The target is a bacterial TFIIB-type zinc ribbon-containing protein.

Target sequence: MNNELTIEISIPTDDEGYVLLQCEHCGTFFKTTPSDLKDDGILHVFCPSCGLTSDNYITDDVLELAMKKIKNTENDMVYDVLKGIERHNKSGVLTFKAGKRPKHESEDPIRSGIDAMEICTFLCCKRTAKIKPLLKMTGAYCPFCGVKNYEIE

Starting minibinder: NLKYPYLRLRPIITYELASVEVEPGDDPLRIYVDPDGNLIVIFPIETKSGPYTVRIRERRRIRFELEVVDPNQ

Predicted starting complex, target first:
Amino acid sequence: MNNELTIEISIPTDDEGYVLLQCEHCGTFFKTTPSDLKDDGILHVFCPSCGLTSDNYITDDVLELAMKKIKNTENDMVYDVLKGIERHNKSGVLTFKAGKRPKHESEDPIRSGIDAMEICTFLCCKRTAKIKPLLKMTGAYCPFCGVKNYEIE
Amino acid sequence: NLKYPYLRLRPIITYELASVEVEPGDDPLRIYVDPDGNLIVIFPIETKSGPYTVRIRERRRIRFELEVVDPNQ
Repeated sequence: MNNELTIEISIPTDDEGYVLLQCEHCGTFFKTTPSDLKDDGILHVFCPSCGLTSDNYITDDVLELAMKKIKNTENDMVYDVLKGIERHNKSGVLTFKAGKRPKHESEDPIRSGIDAMEICTFLCCKRTAKIKPLLKMTGAYCPFCGVKNYEIE
Repeated sequence: NLKYPYLRLRPIITYELASVEVEPGDDPLRIYVDPDGNLIVIFPIETKSGPYTVRIRERRRIRFELEVVDPNQ
């Protein structure tokens, strides 16, 4: 039996191709394009509010969905094994009955974003991200350079 | 969305066998994992007939891989 389980979750973009991210440290939401995340010239992603980088910018609701999918998949795997034993155990020496298949927890779809964000161009690198308007007005760190920008277009 | 590149999150869960307990636990059992990954439980030939409960405890680790997917490929 394989000692490893892998699950896949697709995180959608909004209608403009931006994906929602969340700072692990301060919880600030912002968006970038997946193409920028794949760019070899981008070594770190910085929070536009606190300026810190992290290893993880997955939103809380994506993480919650992941944990529910893992649990549902694990329950199905266990049930399918037990049911297979029951079907193949026709010997008169041993009798095995599987219980009921566990019901799945609700796996709500990931929504593509928080509406009140604006596309911003950061002067340091000319790349774009979506941030909340108030953060744009007060100054924001470039998610790609980590430099605080007081003029953003 | 099929028009833009998107992100794919891949939780990877690994399981490590922590313990195997058999109740009633008076019988000397041999318990091991074979090269194919099967859990093997060997009962002595004089083992009494009756229901046994096998408790398997596993330690799991979860890591996340994040990749960019281009639907045009």

All structures and binding outcomes here are computed predictions, not measurements.

## Mutant 1

Q: Binder Ile13, in strand 1, touches target Leu5 and Ile70; Phe64, in strand 4, touches target Leu63. Is predicted binding worse or better with p.Ile13Val + p.Phe64Ala?

A: Neither, so the starting design remains the running best. Val13 keeps the backbone hydrogen bond to target Leu5, while Ala64 loses contact, suggesting that the phenylalanine contributes little here.

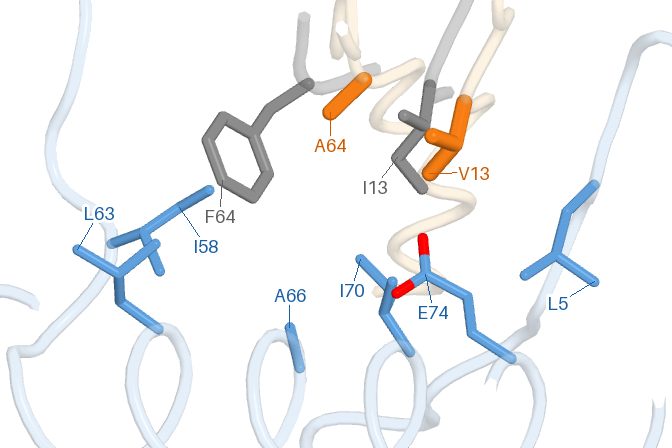
p.Ile13Val + p.Phe64Ala near target Leu5, Leu63 and Ile70, with old side chains gray, new ones orange and target residues blue. In every panel, a dashed line is a polar contact in that particular model; the text follows the consensus of the predictions, so the two can differ.

## Mutant 2

Q: In binder strand 4, Glu58 has no lasting contact and Arg60 forms a salt bridge with target Glu74. Which way does predicted affinity move with p.Glu58Phe + p.Arg60Tyr?

A: Sharply upward, giving a new running best. Tyr60 both hydrogen-bonds to and lies against target Glu74, and Phe58 grazes target Val81. Aromatic rings may cover this largely hydrophobic helix better than charged groups do.

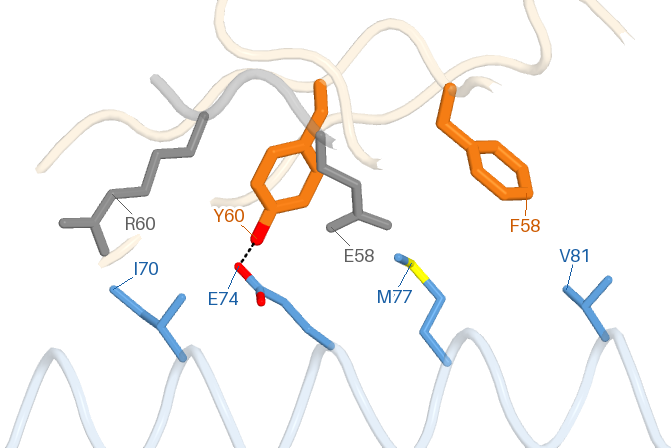
p.Glu58Phe + p.Arg60Tyr near target Glu74 and Val81, with the old binder overlaid on the new pose.

## Mutant 3

Q: Binder Ile13 now touches target Thr73, Tyr15 pairs backbones with target Asn3 and contacts Leu5 and Met77, and Arg63 bridges to target Glu4. Which is predicted to bind more tightly, p.Ile13Val + p.Tyr15Gln + p.Arg63Gln or the running best?

A: The running best, by far. Gln15 loses the pairing and most packing, and Gln63 loses the salt bridge. Since Val13 was tolerated earlier, these two are the likelier causes.

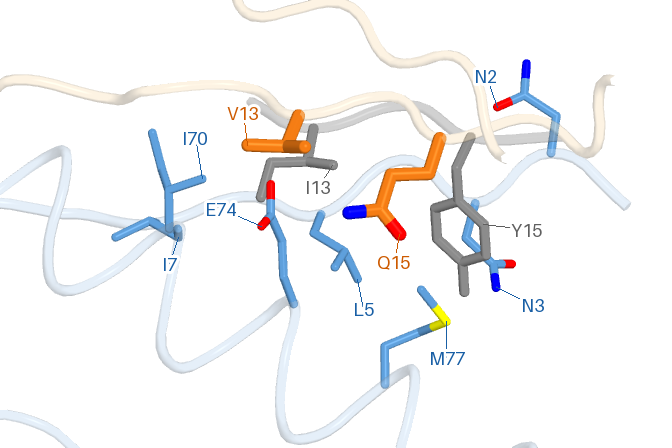
p.Ile13Val + p.Tyr15Gln near target Asn3, Leu5 and Met77.

## Mutant 4

Q: Binder loop residue Tyr4 lies along target Asp15 to Gly17, and binder Glu16 skims the target's first two residues. Should p.Tyr4Arg + p.Glu16Asn be considered a predicted gain-of-binding mutant?

A: No, it is about neutral and is set aside. Arg4 hydrogen-bonds to the backbone of target Asp14 and Asp15, and Asn16 to target Asn2, perhaps offsetting the lost ring packing.

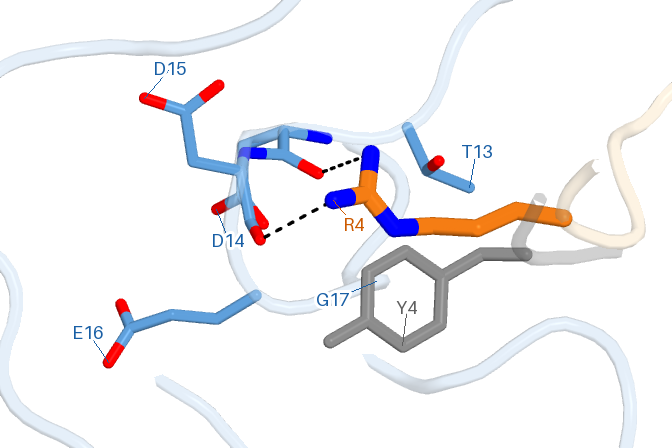
p.Tyr4Arg beside target Asp14, Asp15 and Gly17.

## Mutant 5

Q: Binder Leu9 meets target Ile9 through both backbone and side chain, while Glu16 is peripheral. Does p.Leu9Gly + p.Glu16Asp improve predicted recognition?

A: No, recognition worsens. Asp16 gains a hydrogen bond to target Asn3, and Gly9 keeps its backbone bond but has nothing to pack with. Glycine's flexibility may also loosen the strand.

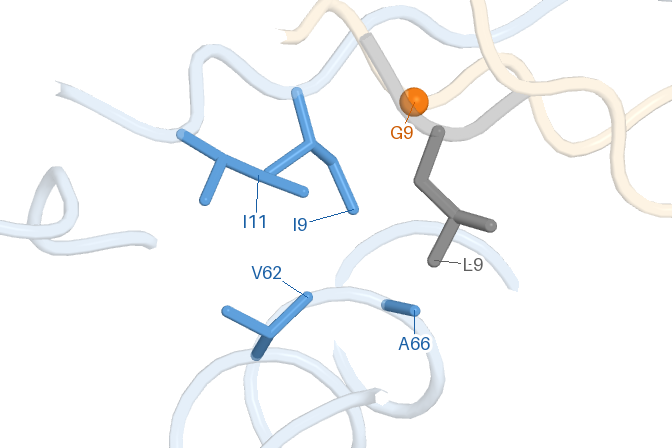
p.Leu9Gly near target Ile9 and Ile11.

## Mutant 6

Q: Binder Pro11 pairs with target Ile7 and touches Ile70; Val33, in strand 2, brushes target Glu74. Is modelled binding worse or better with p.Pro11Ile + p.Val33Thr?

A: About the same, so the running best stands. Ile11 keeps the pairing and adds target Ala66, so this hydrophobic site apparently accepts more than proline. Thr33 loses contact, and binder Arg63 loses its salt bridge, with no net cost.

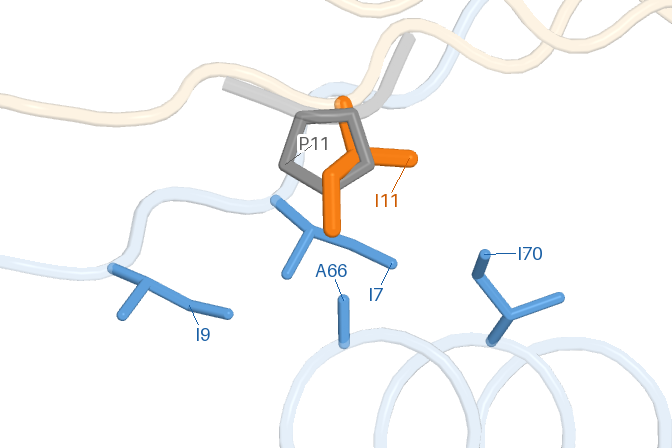
p.Pro11Ile near target Ile7, Ala66 and Ile70.

## Mutant 7

Q: Binder Leu7 nestles among target Ile11, Val19, Pro34 and Leu37; Pro44 and Thr47 skim the target's Val93 to Phe96 loop. Where does predicted affinity go with p.Leu7Tyr + p.Pro44Met + p.Thr47Phe?

A: Steeply downward, and no reliable complex emerges. Tyrosine may be too large and polar for the leucine's pocket, though the other mutations could contribute.

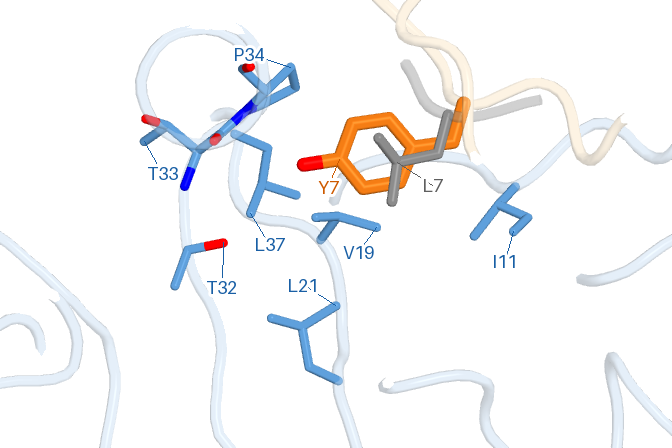
p.Leu7Tyr with target Ile11, Val19, Pro34 and Leu37.

## Mutant 8

Q: Binder Arg8 bridges to target Glu8. In strand 3, Ile45 touches target Phe96 and Glu46 pairs backbones with target Thr95. Which should bind more tightly in the model, p.Arg8Tyr + p.Ile45Glu + p.Glu46Ile or the running best?

A: The running best, by a wide margin. Tyr8 touches target Glu8 without a salt bridge, Glu45 shifts to target Leu94, and Ile46 loses the pairing. A charge beside this hydrophobic loop plausibly disturbs it.

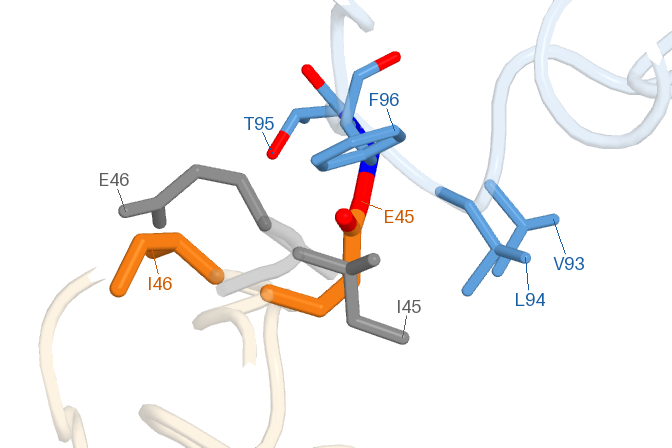
p.Ile45Glu + p.Glu46Ile near target Leu94, Thr95 and Phe96.

## Mutant 9

Q: Binder Thr14, Ile45 and Tyr60 rest on target Glu4, Phe96 and Glu74, respectively. Is p.Thr14Ser + p.Ile45Val + p.Tyr60Arg predicted to gain binding?

A: No, it loses binding. Ser14 keeps only faint contact, Val45 has none, and Arg60 regains its salt bridge but lacks the ring's packing. Each change sheds contact, so the cost may be shared.

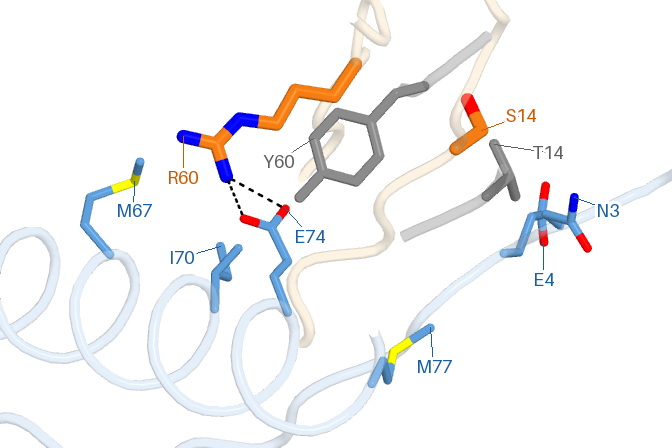
p.Thr14Ser + p.Tyr60Arg near target Glu4 and Glu74.

## Mutant 10

Q: In binder strand 3, Val41 touches target Val78, Phe43 touches target Leu82 and Phe96, and Glu46 pairs with target Thr95. Does p.Val41Ile + p.Phe43Asn + p.Glu46Asp improve modelled recognition?

A: No, it worsens. Ile41 and Asn43 lose their former partners and lie by target Leu94 and Val93, while Asp46 detaches. Removing the ring probably unsettles a hydrophobic cluster.

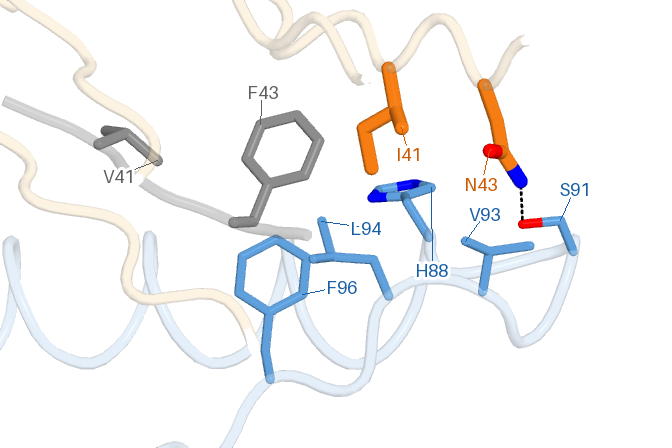
p.Val41Ile + p.Phe43Asn near target Val93, Leu94 and Phe96, with the old binder overlaid on the new pose.

## Mutant 11

Q: Binder Tyr6 leans on target Ser10, Glu46 pairs with target Thr95, and Arg63 bridges to target Glu4. Is predicted binding worse or better with p.Tyr6Asn + p.Glu46Thr + p.Arg63Tyr?

A: Much worse. The complex cannot be placed with confidence, so no contacts are available to explain the loss.

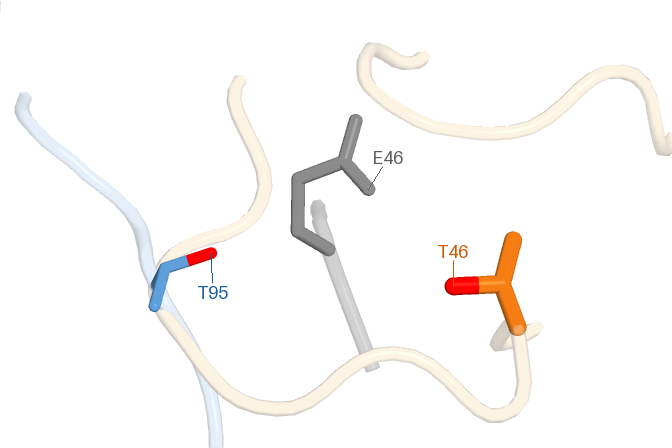
p.Glu46Thr near target Thr95, with the mutant overlaid on the earlier design's pose.

## Mutant 12

Q: Binder Ile13 touches target Thr73, Tyr15 covers target Leu5 and Met77, and Ile45 meets target Phe96. Which way does computed affinity move with p.Ile13Met + p.Tyr15Leu + p.Ile45Asp?

A: Far downward, with no dependable pose. Losing the tyrosine and putting a charge at 45 both echo earlier losses, but neither is isolated.

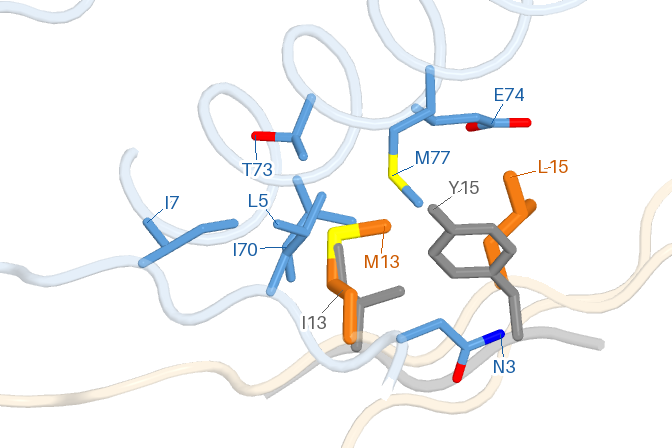
p.Ile13Met + p.Tyr15Leu with target Leu5, Thr73 and Met77.

## Mutant 13

Q: Binder Leu9 and Pro11 pair with target Ile9 and Ile7, and Arg63 bridges to target Glu4. Which is the tighter predicted binder, p.Leu9Ile + p.Pro11Phe + p.Arg63Tyr or the running best?

A: The running best. Both pairings survive, but Ile9 shifts to target Ile11 and Ile58, Phe11 gives up target Ile70 for Ile9 and Ala66, and Tyr63 makes no contact. The bulky phenylalanine may push the target helix away.

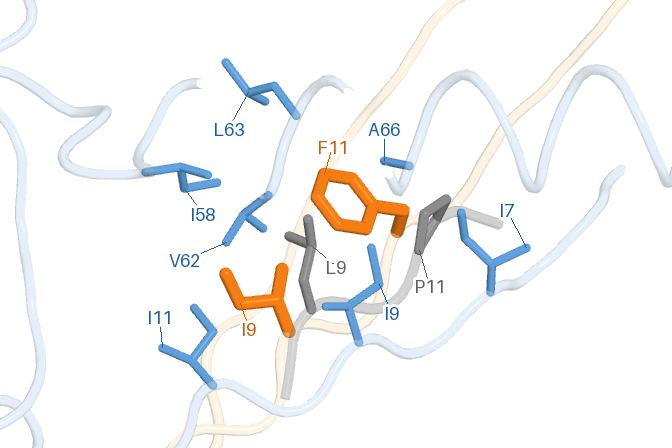
p.Leu9Ile + p.Pro11Phe near target Ile7, Ile9, Ile58 and Ala66.

## Mutant 14

Q: Binder Leu9 rests on target Ile9, and Tyr15 on target Asn3, Leu5 and Met77. Should p.Leu9Lys + p.Tyr15His count as a predicted gain?

A: No, it loses heavily and yields no trustworthy pose. Lysine may suit these hydrophobic surroundings poorly, or histidine may cover too little of the tyrosine's site.

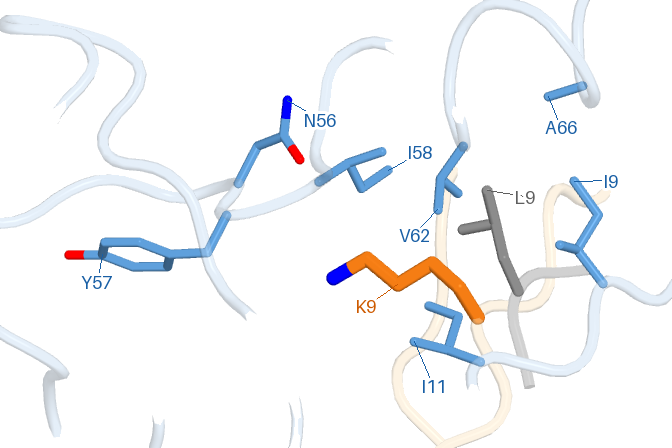
p.Leu9Lys with target Ile9, Ile11 and Ile58.

## Mutant 15

Q: Binder Leu9, Pro11 and Ile13 form backbone hydrogen bonds with target Ile9, Ile7 and Leu5. Does p.Leu9Val + p.Pro11Val + p.Ile13Pro improve predicted recognition?

A: No, it worsens greatly. Both valines stay paired, but Pro13 loses its bond, as does binder Tyr15. Proline has no amide hydrogen to donate, which likely unzips this end of the strand.

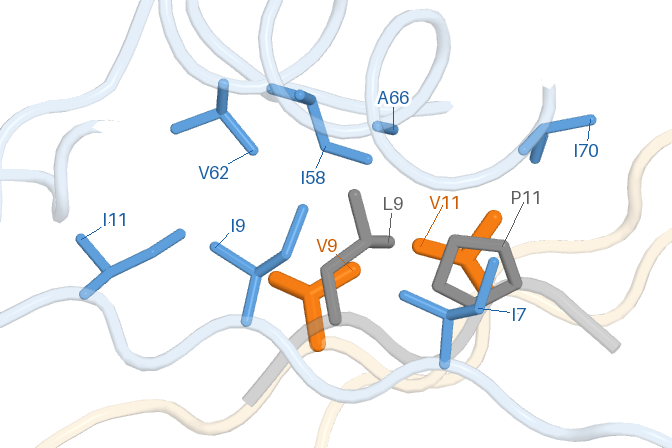
p.Leu9Val + p.Pro11Val near target Ile7, Ile9 and Ile70.

## Mutant 16

Q: Binder Leu9 touches target Ile9, while Leu29 and Val33 just brush target Leu82 and Glu74. Is modelled binding worse or better with p.Leu9Glu + p.Leu29Ala + p.Val33Lys?

A: Neither, and the running best stays. Glu9 remains paired and lies against target Ile58 and Val62, Ala29 loses contact, and Lys33 bridges to target Glu74. Position 9 can therefore hold a charge, although the new salt bridge may mask a cost.

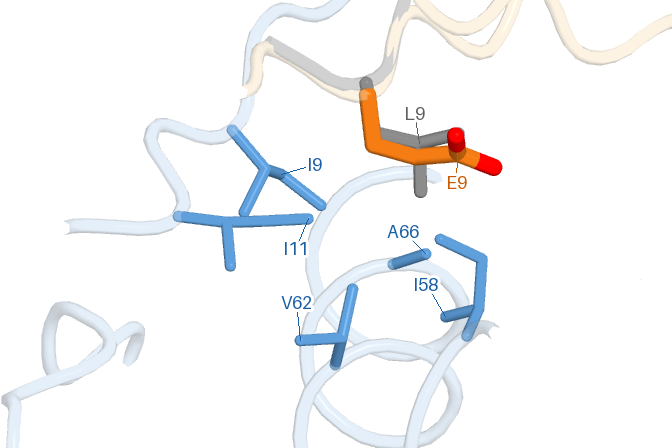
p.Leu9Glu near target Ile9, Ile58 and Val62.

## Mutant 17

Q: Binder loop residue Pro5 sits against target Pro34, and Phe58 grazes target Val81. Which way does predicted affinity move with p.Pro5Gly + p.Phe58Asn?

A: Strongly downward, leaving no credible complex. Glycine may slacken the loop, and Phe58 may matter more than its light contact suggests.

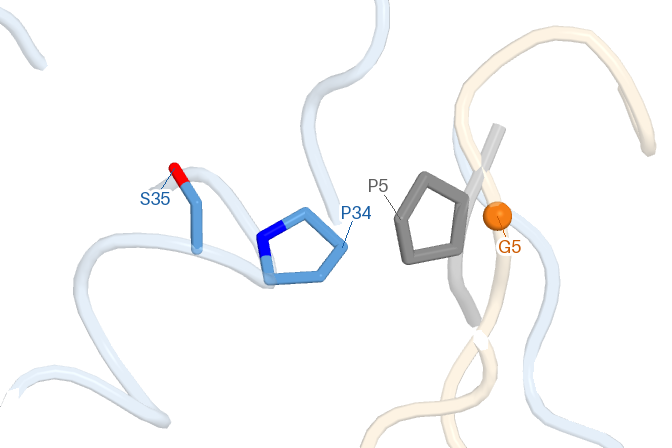
p.Pro5Gly with target Pro34 and Ser35.

## Mutant 18

Q: Binder Arg8 bridges to target Glu8, Ile31 in strand 2 touches target Val78, and Pro44 skims target Phe96. Which is expected to bind more tightly, p.Arg8Thr + p.Ile31His + p.Pro44Glu or the running best?

A: The mutant, which becomes the running best. His31 keeps target Val78 and adds hydrogen bonds to Glu74 and Asn75, plausibly suiting the helix's polar edge. Thr8 gives up the salt bridge, and Glu44 still makes only slight contact.

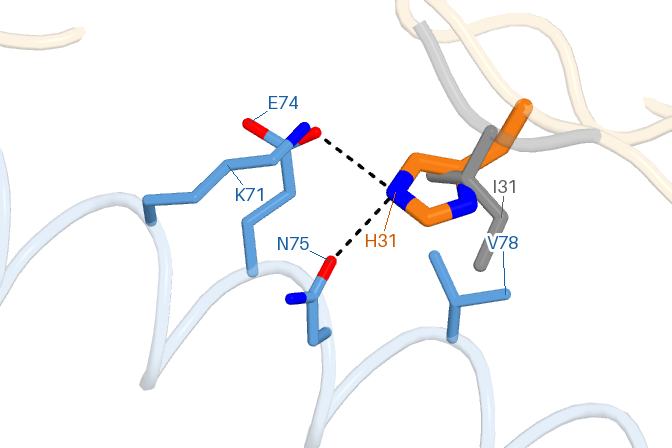
p.Ile31His near target Glu74, Asn75 and Val78.

## Mutant 19

Q: Binder Thr8 touches target Glu8, Glu44 skims target Phe96, and loop residue Lys48 has no steady partner. Is p.Thr8Arg + p.Glu44Asn + p.Lys48Pro a predicted gain-of-binding mutant?

A: Yes, it gains and is kept. Arg8 restores the salt bridge, Pro48 settles against target Val93, and Asn44 remains peripheral. Charge pairing and a stiffer, better-packed loop could both help.

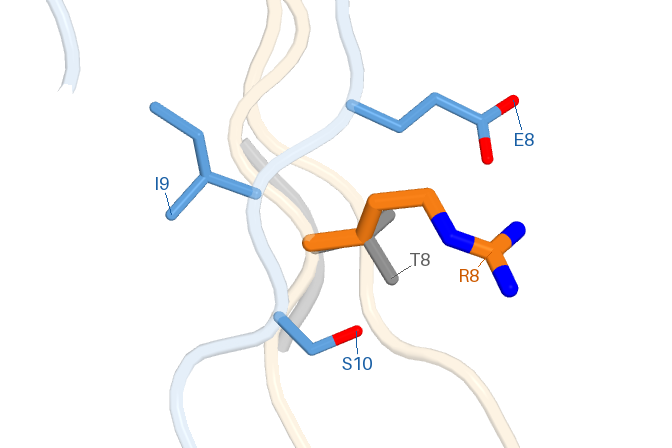
p.Thr8Arg near target Glu8 and Ser10.

## What the target wants

Mutant 19 is the overall best, predicted to bind far better than the start through a confidently modelled interface. It carries p.Ile31His + p.Pro44Asn + p.Lys48Pro + p.Glu58Phe + p.Arg60Tyr.

Final sequence: NLKYPYLRLRPIITYELASVEVEPGDDPLRHYVDPDGNLIVIFNIETPSGPYTVRIRFRYRIRFELEVVDPNQ

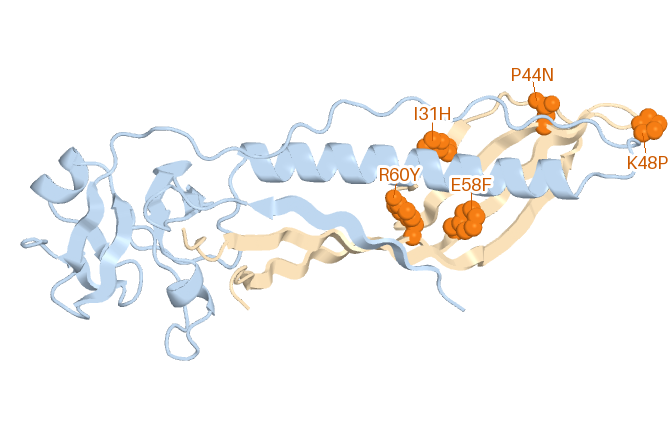
The final complex, with the target pale blue, the binder pale orange and side chains that differ from the start as orange spheres.

The predictions favor continuous backbone pairing of binder positions 7, 9, 11, 13 and 15 with the target strand from Ile11 to Asn3. They favor leucine at 7 and 9, proline or isoleucine at 11, isoleucine or valine at 13, and tyrosine at 15. Binder Arg8 complements target Glu8, though that salt bridge is not essential.

Along the target helix, they favor binder His31 and Tyr60, rings that both pack and hydrogen-bond at target Glu74, with Phe58 beside target Val81. At the target's Val93 to Phe96 loop, they favor hydrophobic binder Phe43, Ile45 and Pro48, with Glu46 paired to target Thr95.

They disfavor proline at binder position 13, glycine at 5 or 9, large rings at 7 or 11, polar replacements at 43, 45 or 58, and replacing Tyr15. Because every mutant combines mutations, these preferences remain inferences.